The target is a GADD45 alpha-like protein (growth arrest and DNA damage-inducible) from Cecidomyiini, or possibly one domain of it: MVATNYLSEAKKPMVSIGHKIRAALWCAQVERRLIIGLNEAVKMLSKAPNNSLFCILAPANGDTSTHIQEVLLEAYCYENDIYIIKVDAAEKLTRILGTRRPESCCLIQKSVINAADITAIEGELIDYCEEIWNEPNETPIDLP

The starting binder is an antibody Fv, numbered sequentially along each chain: VH: QVQLQESGPGLVKPSGTLSLTCAVSGGIIRINLATTWVRQPPGRGLEWIGEIYGDGNPVYNPSLKSRVTISVDQSKSQFSLKLTSVTAADTAVYYCLRQSYSKDAWGQGTLVTVSS VL: DIQLTQSPSSLSASVGDRVTITCRASQSVNKRLNWYQQKPGKAPKFLIFSASELASGVPSRFSGGGSGTDFTLTISSLQPEDFATYYCQQYDSVPITFGQGTKVEIK

The site combines an acidic helix, bearing D127, E130 and E131, with neighbouring D81, Y83 and W133. Heavy-chain CDR-H1 lies across D81, Y83, E130 and W133, while CDR-H3 follows the helix. All structures and effects on binding are computed rather than measured, and reflect how a predictive model judges the interface.

The first variant changes G to Q at heavy-chain position 26, where glycine grazes target W133 and N134. Predicted binding is essentially unchanged. Glutamine forms a hydrogen bond with N134 that apparently adds little, and the starting design remains the template, the best design so far.

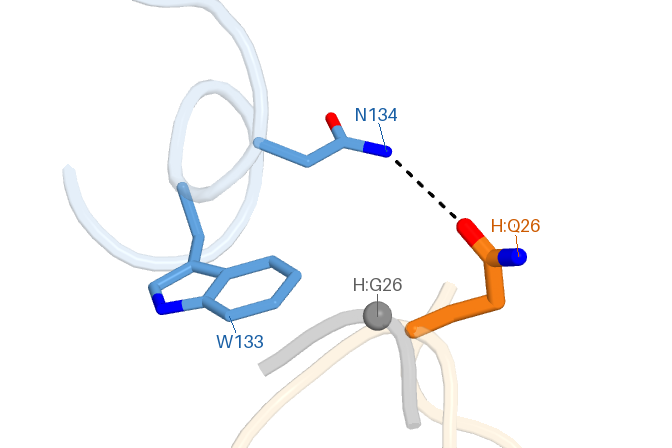
G to Q at heavy-chain position 26 beside target W133 and N134, with the old side chain gray, the new orange and the target blue. Dashes in these pictures mark polar contacts in a single prediction; some don't hold up in repeat predictions, and the text doesn't count them.

Three heavy-chain mutations come together: R to K at position 30, Y to H at 101 and K to N at 103. R30 forms salt bridges with target D81 and E130, Y101 rests on target A120 and G123, and K103 pairs with target E131. Predicted affinity decreases. The binder cannot be placed reliably, perhaps because charge pairing is weakened.

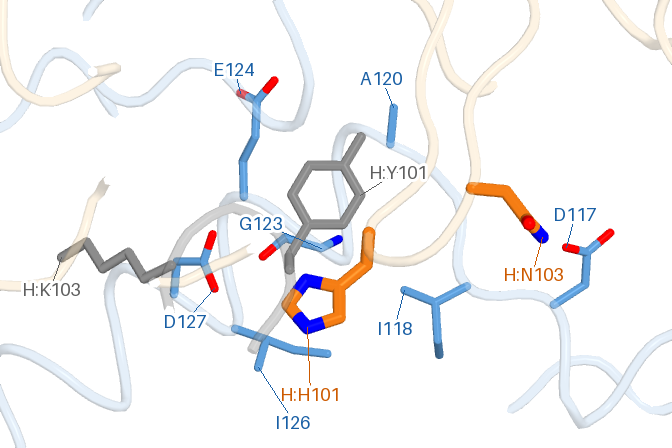
Heavy-chain Y to H at 101 and K to N at 103, with target A120, G123 and D127.

L to K at heavy-chain position 33 replaces a leucine lying against target E130. This variant is predicted to bind worse, and its pose is uncertain. Although lysine could complement E130, heavy-chain R30 and R98 already pair with it, so another positive charge may crowd them.

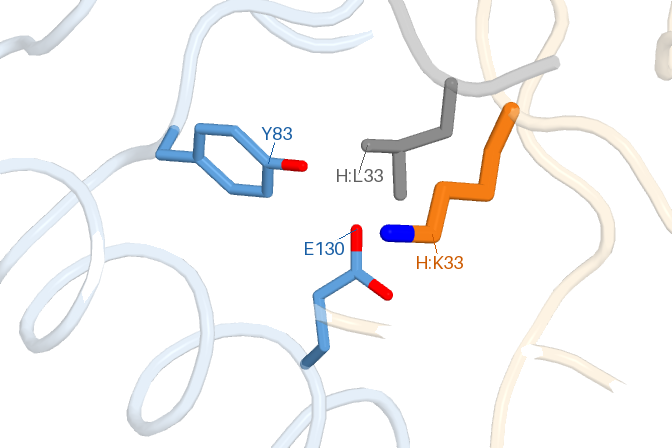
L to K at heavy-chain position 33, near target Y83 and E130.

Another variant combines heavy-chain I to F at position 28, Y to L at 101 and K to L at 103. The original residues contact target W133, the A120 and G123 surface, and E131, respectively. Predicted binding is reduced, with no dependable pose. Leucine cannot keep the E131 salt bridge, though any of the mutations could be responsible.

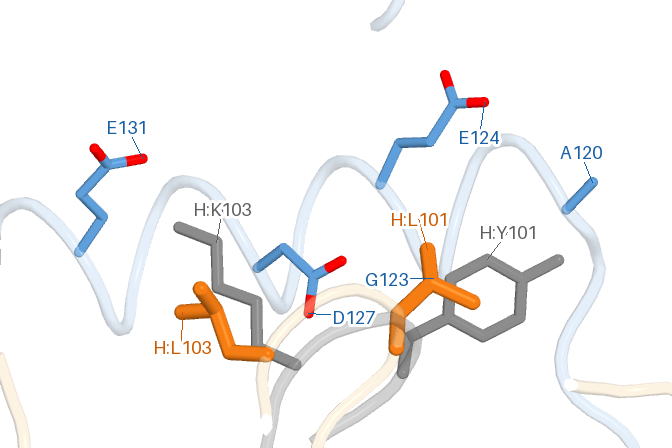
Heavy-chain Y to L at 101 and K to L at 103, overlaid on the template's pose near target A120, G123 and E131.

At heavy-chain position 102, S to Q alters a residue that hydrogen-bonds to target D127 through both backbone and side chain. The mutation is expected to hurt. No clear pose emerges; glutamine is plausibly too long to reproduce serine's compact grip on the carboxylate.

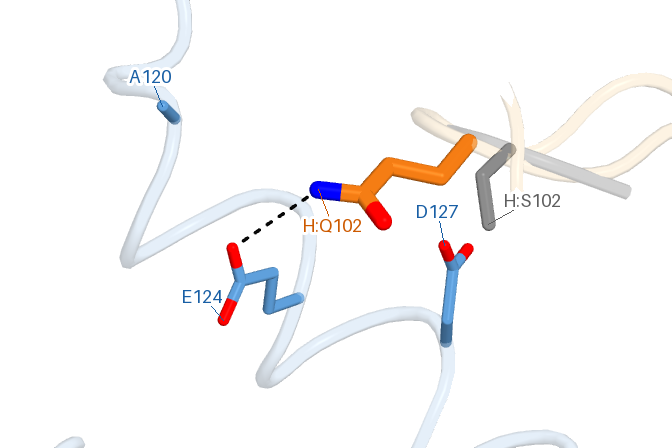
S to Q at heavy-chain position 102, with target A120, E124 and D127.

Heavy-chain G to T at position 27, I to N at 29 and L to E at 33 are tried together. G27 skims target W133, I29 has no stable partner, and L33 touches target E130. Predicted affinity falls, and the binder's placement is unresolved. Repulsion from E130 is possible, but the lysine result suggests that losing leucine's nonpolar surface may itself matter.

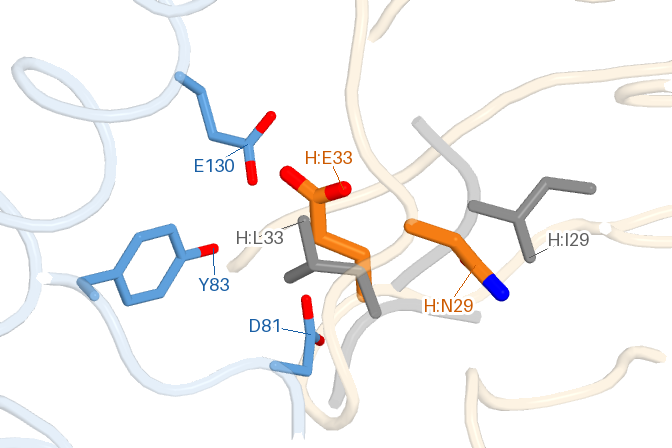
Heavy-chain L to E at 33 and I to N at 29, overlaid on the template's pose near target D81, Y83 and E130.

N to L at heavy-chain position 32 replaces an asparagine hydrogen-bonded to target K110. Predicted affinity increases, and this variant becomes the template. Leucine settles against target I118 and I126, while heavy-chain L33 also reaches I126. Burying this hydrophobic patch is probably worth more than a hydrogen bond for which water competes.

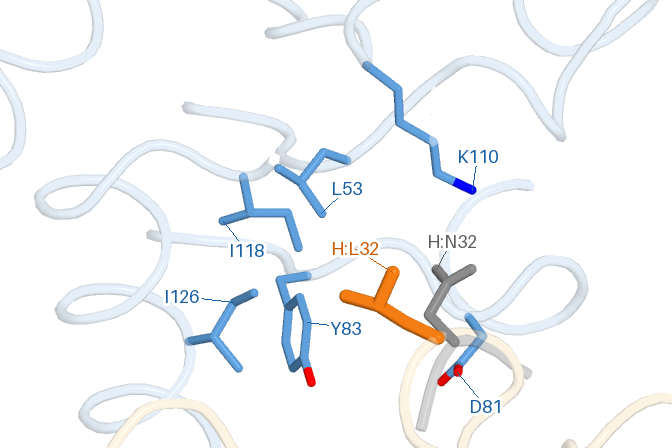
N to L at heavy-chain position 32, among target L53, Y83, K110, I118 and I126.

Heavy-chain R to I at position 30 and S to Y at 102 change both the salt-bridge partner of target D81 and E130 and the serine holding target D127. Predicted binding is greatly reduced. There is no trustworthy pose, but disturbing polar anchors in both loops is a likely cause.

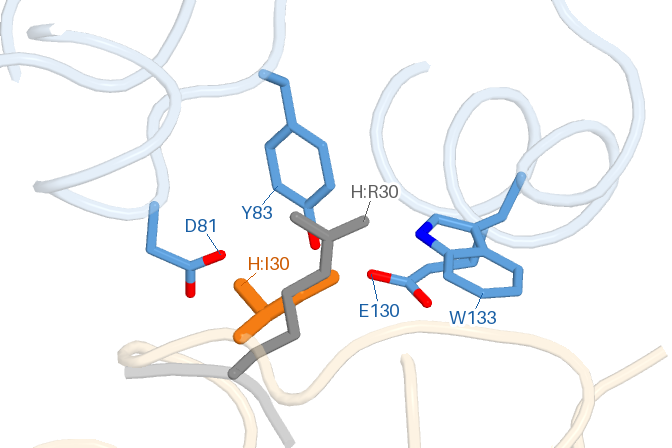
R to I at heavy-chain position 30, overlaid on the template's pose near target D81, Y83, E130 and W133.

Heavy-chain I to K at position 28 and Y to R at 101 replace residues resting on target W133 and on target A120 and G123. The pair is predicted to bind worse. K28 keeps W133 and gains a salt bridge to target D81 and a hydrogen bond to the target Y78 backbone. However, R101 lacks the backbone bond to target D127, and heavy-chain L32 leaves target I118 and I126, losses that may outweigh the gains.

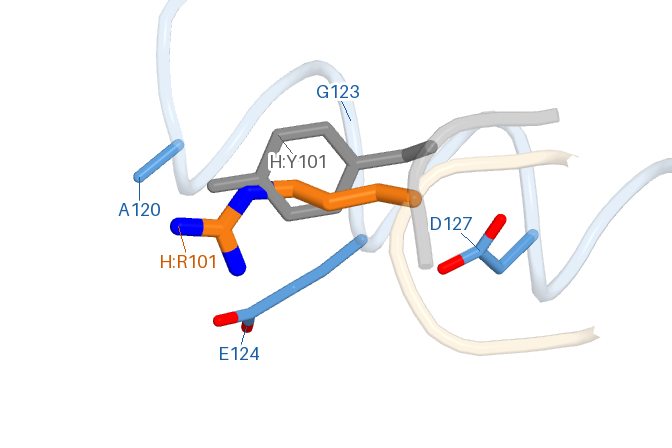
Y to R at heavy-chain position 101, with target A120, G123, E124 and D127.

I to R at heavy-chain position 31 is paired with V to N at 59. I31 lies against target D81 and bonds to it through the backbone, whereas V59 makes no lasting target contact. Predicted binding is improved, and both mutations join L32 in the template. R31 keeps the D81 contacts, touches target N80 and hydrogen-bonds to target N50. Its long, polar side chain probably suits this polar edge, although an indirect effect of N59, still without a partner, cannot be excluded.

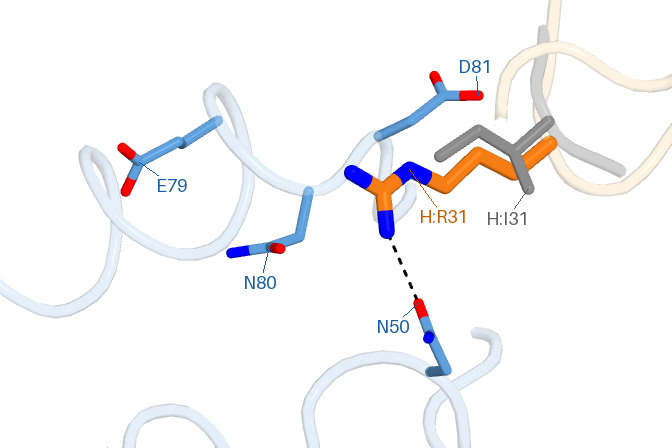
I to R at heavy-chain position 31, with target N50, E79, N80 and D81.

I to P at heavy-chain position 28 changes the residue against target W133. Predicted affinity decreases sharply. Proline still meets W133, but heavy-chain L32 loses target I126, possibly because the constrained backbone shifts the loop in this sequence context.

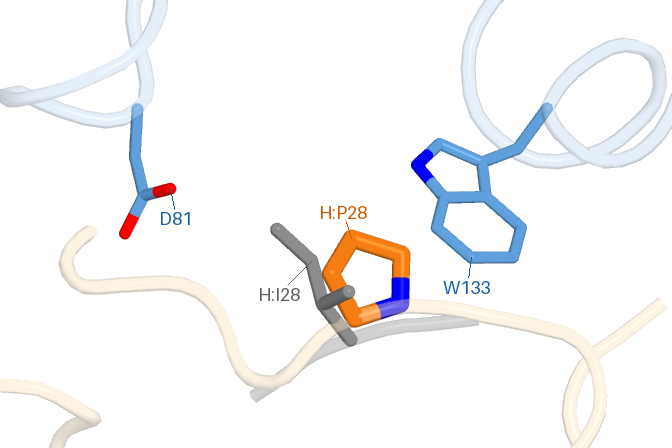
I to P at heavy-chain position 28, near target D81 and W133.

Heavy-chain I to P at position 28 is then combined with A to T at 34 and T to Y at 35. Of the original residues, only I28 consistently touches the target, at W133. This variant is predicted to bind far worse than the template. P28 retains W133, heavy-chain R30 gains it, and the heavy-chain G26 backbone bonds to target N134. Heavy-chain R31 trades target N50 for the S52 backbone, and light-chain R32 loses a salt bridge to target D117. These mixed changes do not explain so large a drop.

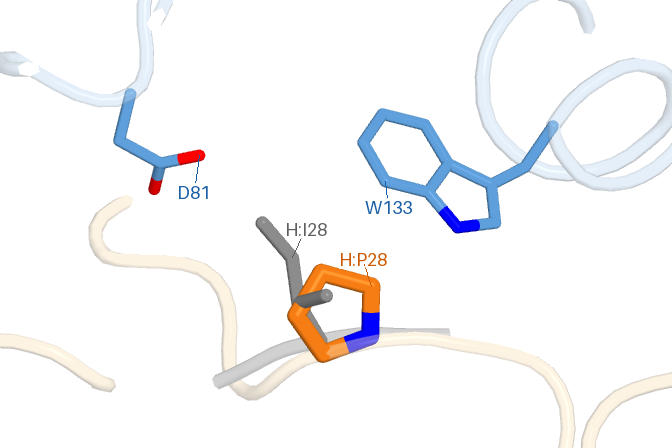
Target D81 and W133 beside I to P at heavy-chain position 28.

Heavy-chain G to M at position 27, R to K at 30 and Y to H at 101 make up another variant. G27 brushes target W133, R30 bridges target D81 and E130, and Y101 covers target A120, G123 and E124. The combination is expected to hurt badly, and its pose is undetermined. K30 and H101 have now fared poorly together twice, suggesting that at least one is an inadequate substitute.

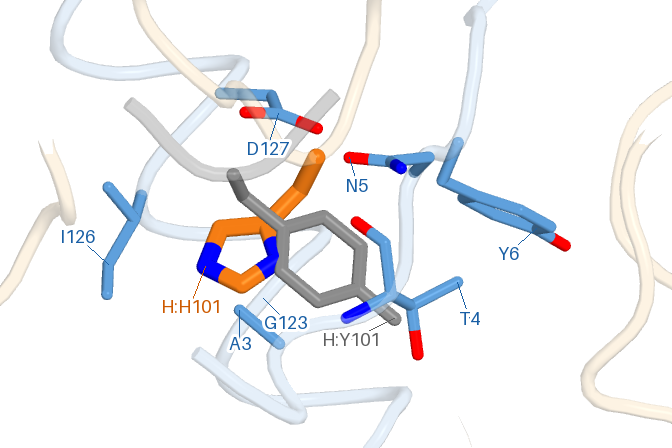
Y to H at heavy-chain position 101, with target A3 to Y6, G123, I126 and D127.

Next come heavy-chain G to F at position 26, I to T at 29 and S to T at 102. G26 and I29 lightly touch target W133 and D81, respectively, while S102 bonds to target D127. Predicted binding is much reduced, without a reliable pose. Threonine's extra methyl group may disturb the fit at D127, but its effect is not isolated.

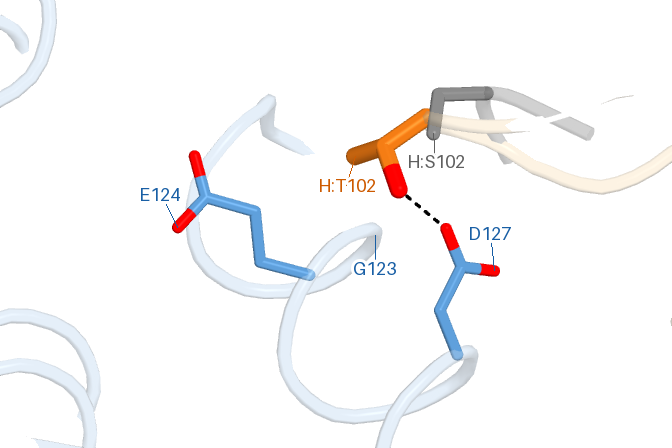
S to T at heavy-chain position 102, with target G123, E124 and D127.

Heavy-chain I to P at position 28 is also tried with T to Y at 35 and D to E at 104. I28 contacts target W133, while T35 and D104 have no persistent target partner. Predicted affinity increases, and all three mutations enter the template. P28 keeps W133, heavy-chain R30 gains it, and heavy-chain R31 exchanges target N50 for the S52 and N80 backbones; light-chain R32 loses target D117. Most of these shifts also occur in the unfavourable variant containing T34, so contacts explain little. Neither Y35 nor E104 steadily touches the target, and the difference may lie in how E104 or the retained A34 supports the loops.

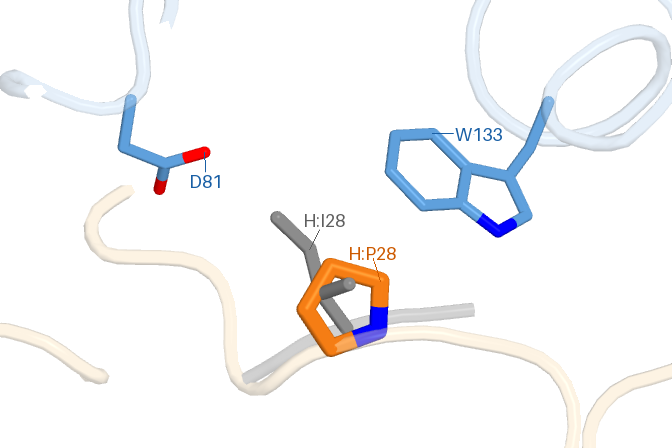
I to P at heavy-chain position 28, shown with target D81 and W133.

This variant is the best overall, carrying heavy-chain P28, R31, L32, Y35, N59 and E104. It is predicted to bind far better than the starting design, with moderate confidence in the modelled interface: VH: QVQLQESGPGLVKPSGTLSLTCAVSGGPIRRLLAYTWVRQPPGRGLEWIGEIYGDGNPNYNPSLKSRVTISVDQSKSQFSLKLTSVTAADTAVYYCLRQSYSKEAWGQGTLVTVSS VL: DIQLTQSPSSLSASVGDRVTITCRASQSVNKRLNWYQQKPGKAPKFLIFSASELASGVPSRFSGGGSGTDFTLTISSLQPEDFATYYCQQYDSVPITFGQGTKVEIK

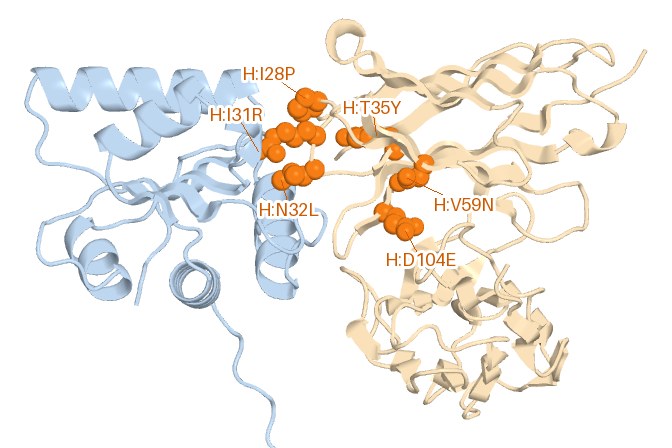
The whole final complex, with the target pale blue, the binder pale orange and side chains that differ from the start as orange spheres.

Against this target, the predictions favor a heavy chain that meets the acidic residues precisely while covering the hydrophobic patch beside them. Heavy-chain R30 and R98 pair with target E130, R30 also with D81, and heavy-chain S100, S102 and the Y101 backbone hold target D127. The clearest gain is leucine at heavy-chain position 32, which finally sits against target L53, Y83 and I126. Leucine at 33, tyrosine at 101, a nonpolar residue at 28 against target W133 and probably arginine at 31 complete the preferred heavy-chain surface. The predictions discourage charge at 33, larger side chains at 102 and, on evidence from combined mutations only, replacing R30, Y101 or K103. Proline at 28 is favored only in the combination with Y35 and E104; alone, it is expected to hurt severely.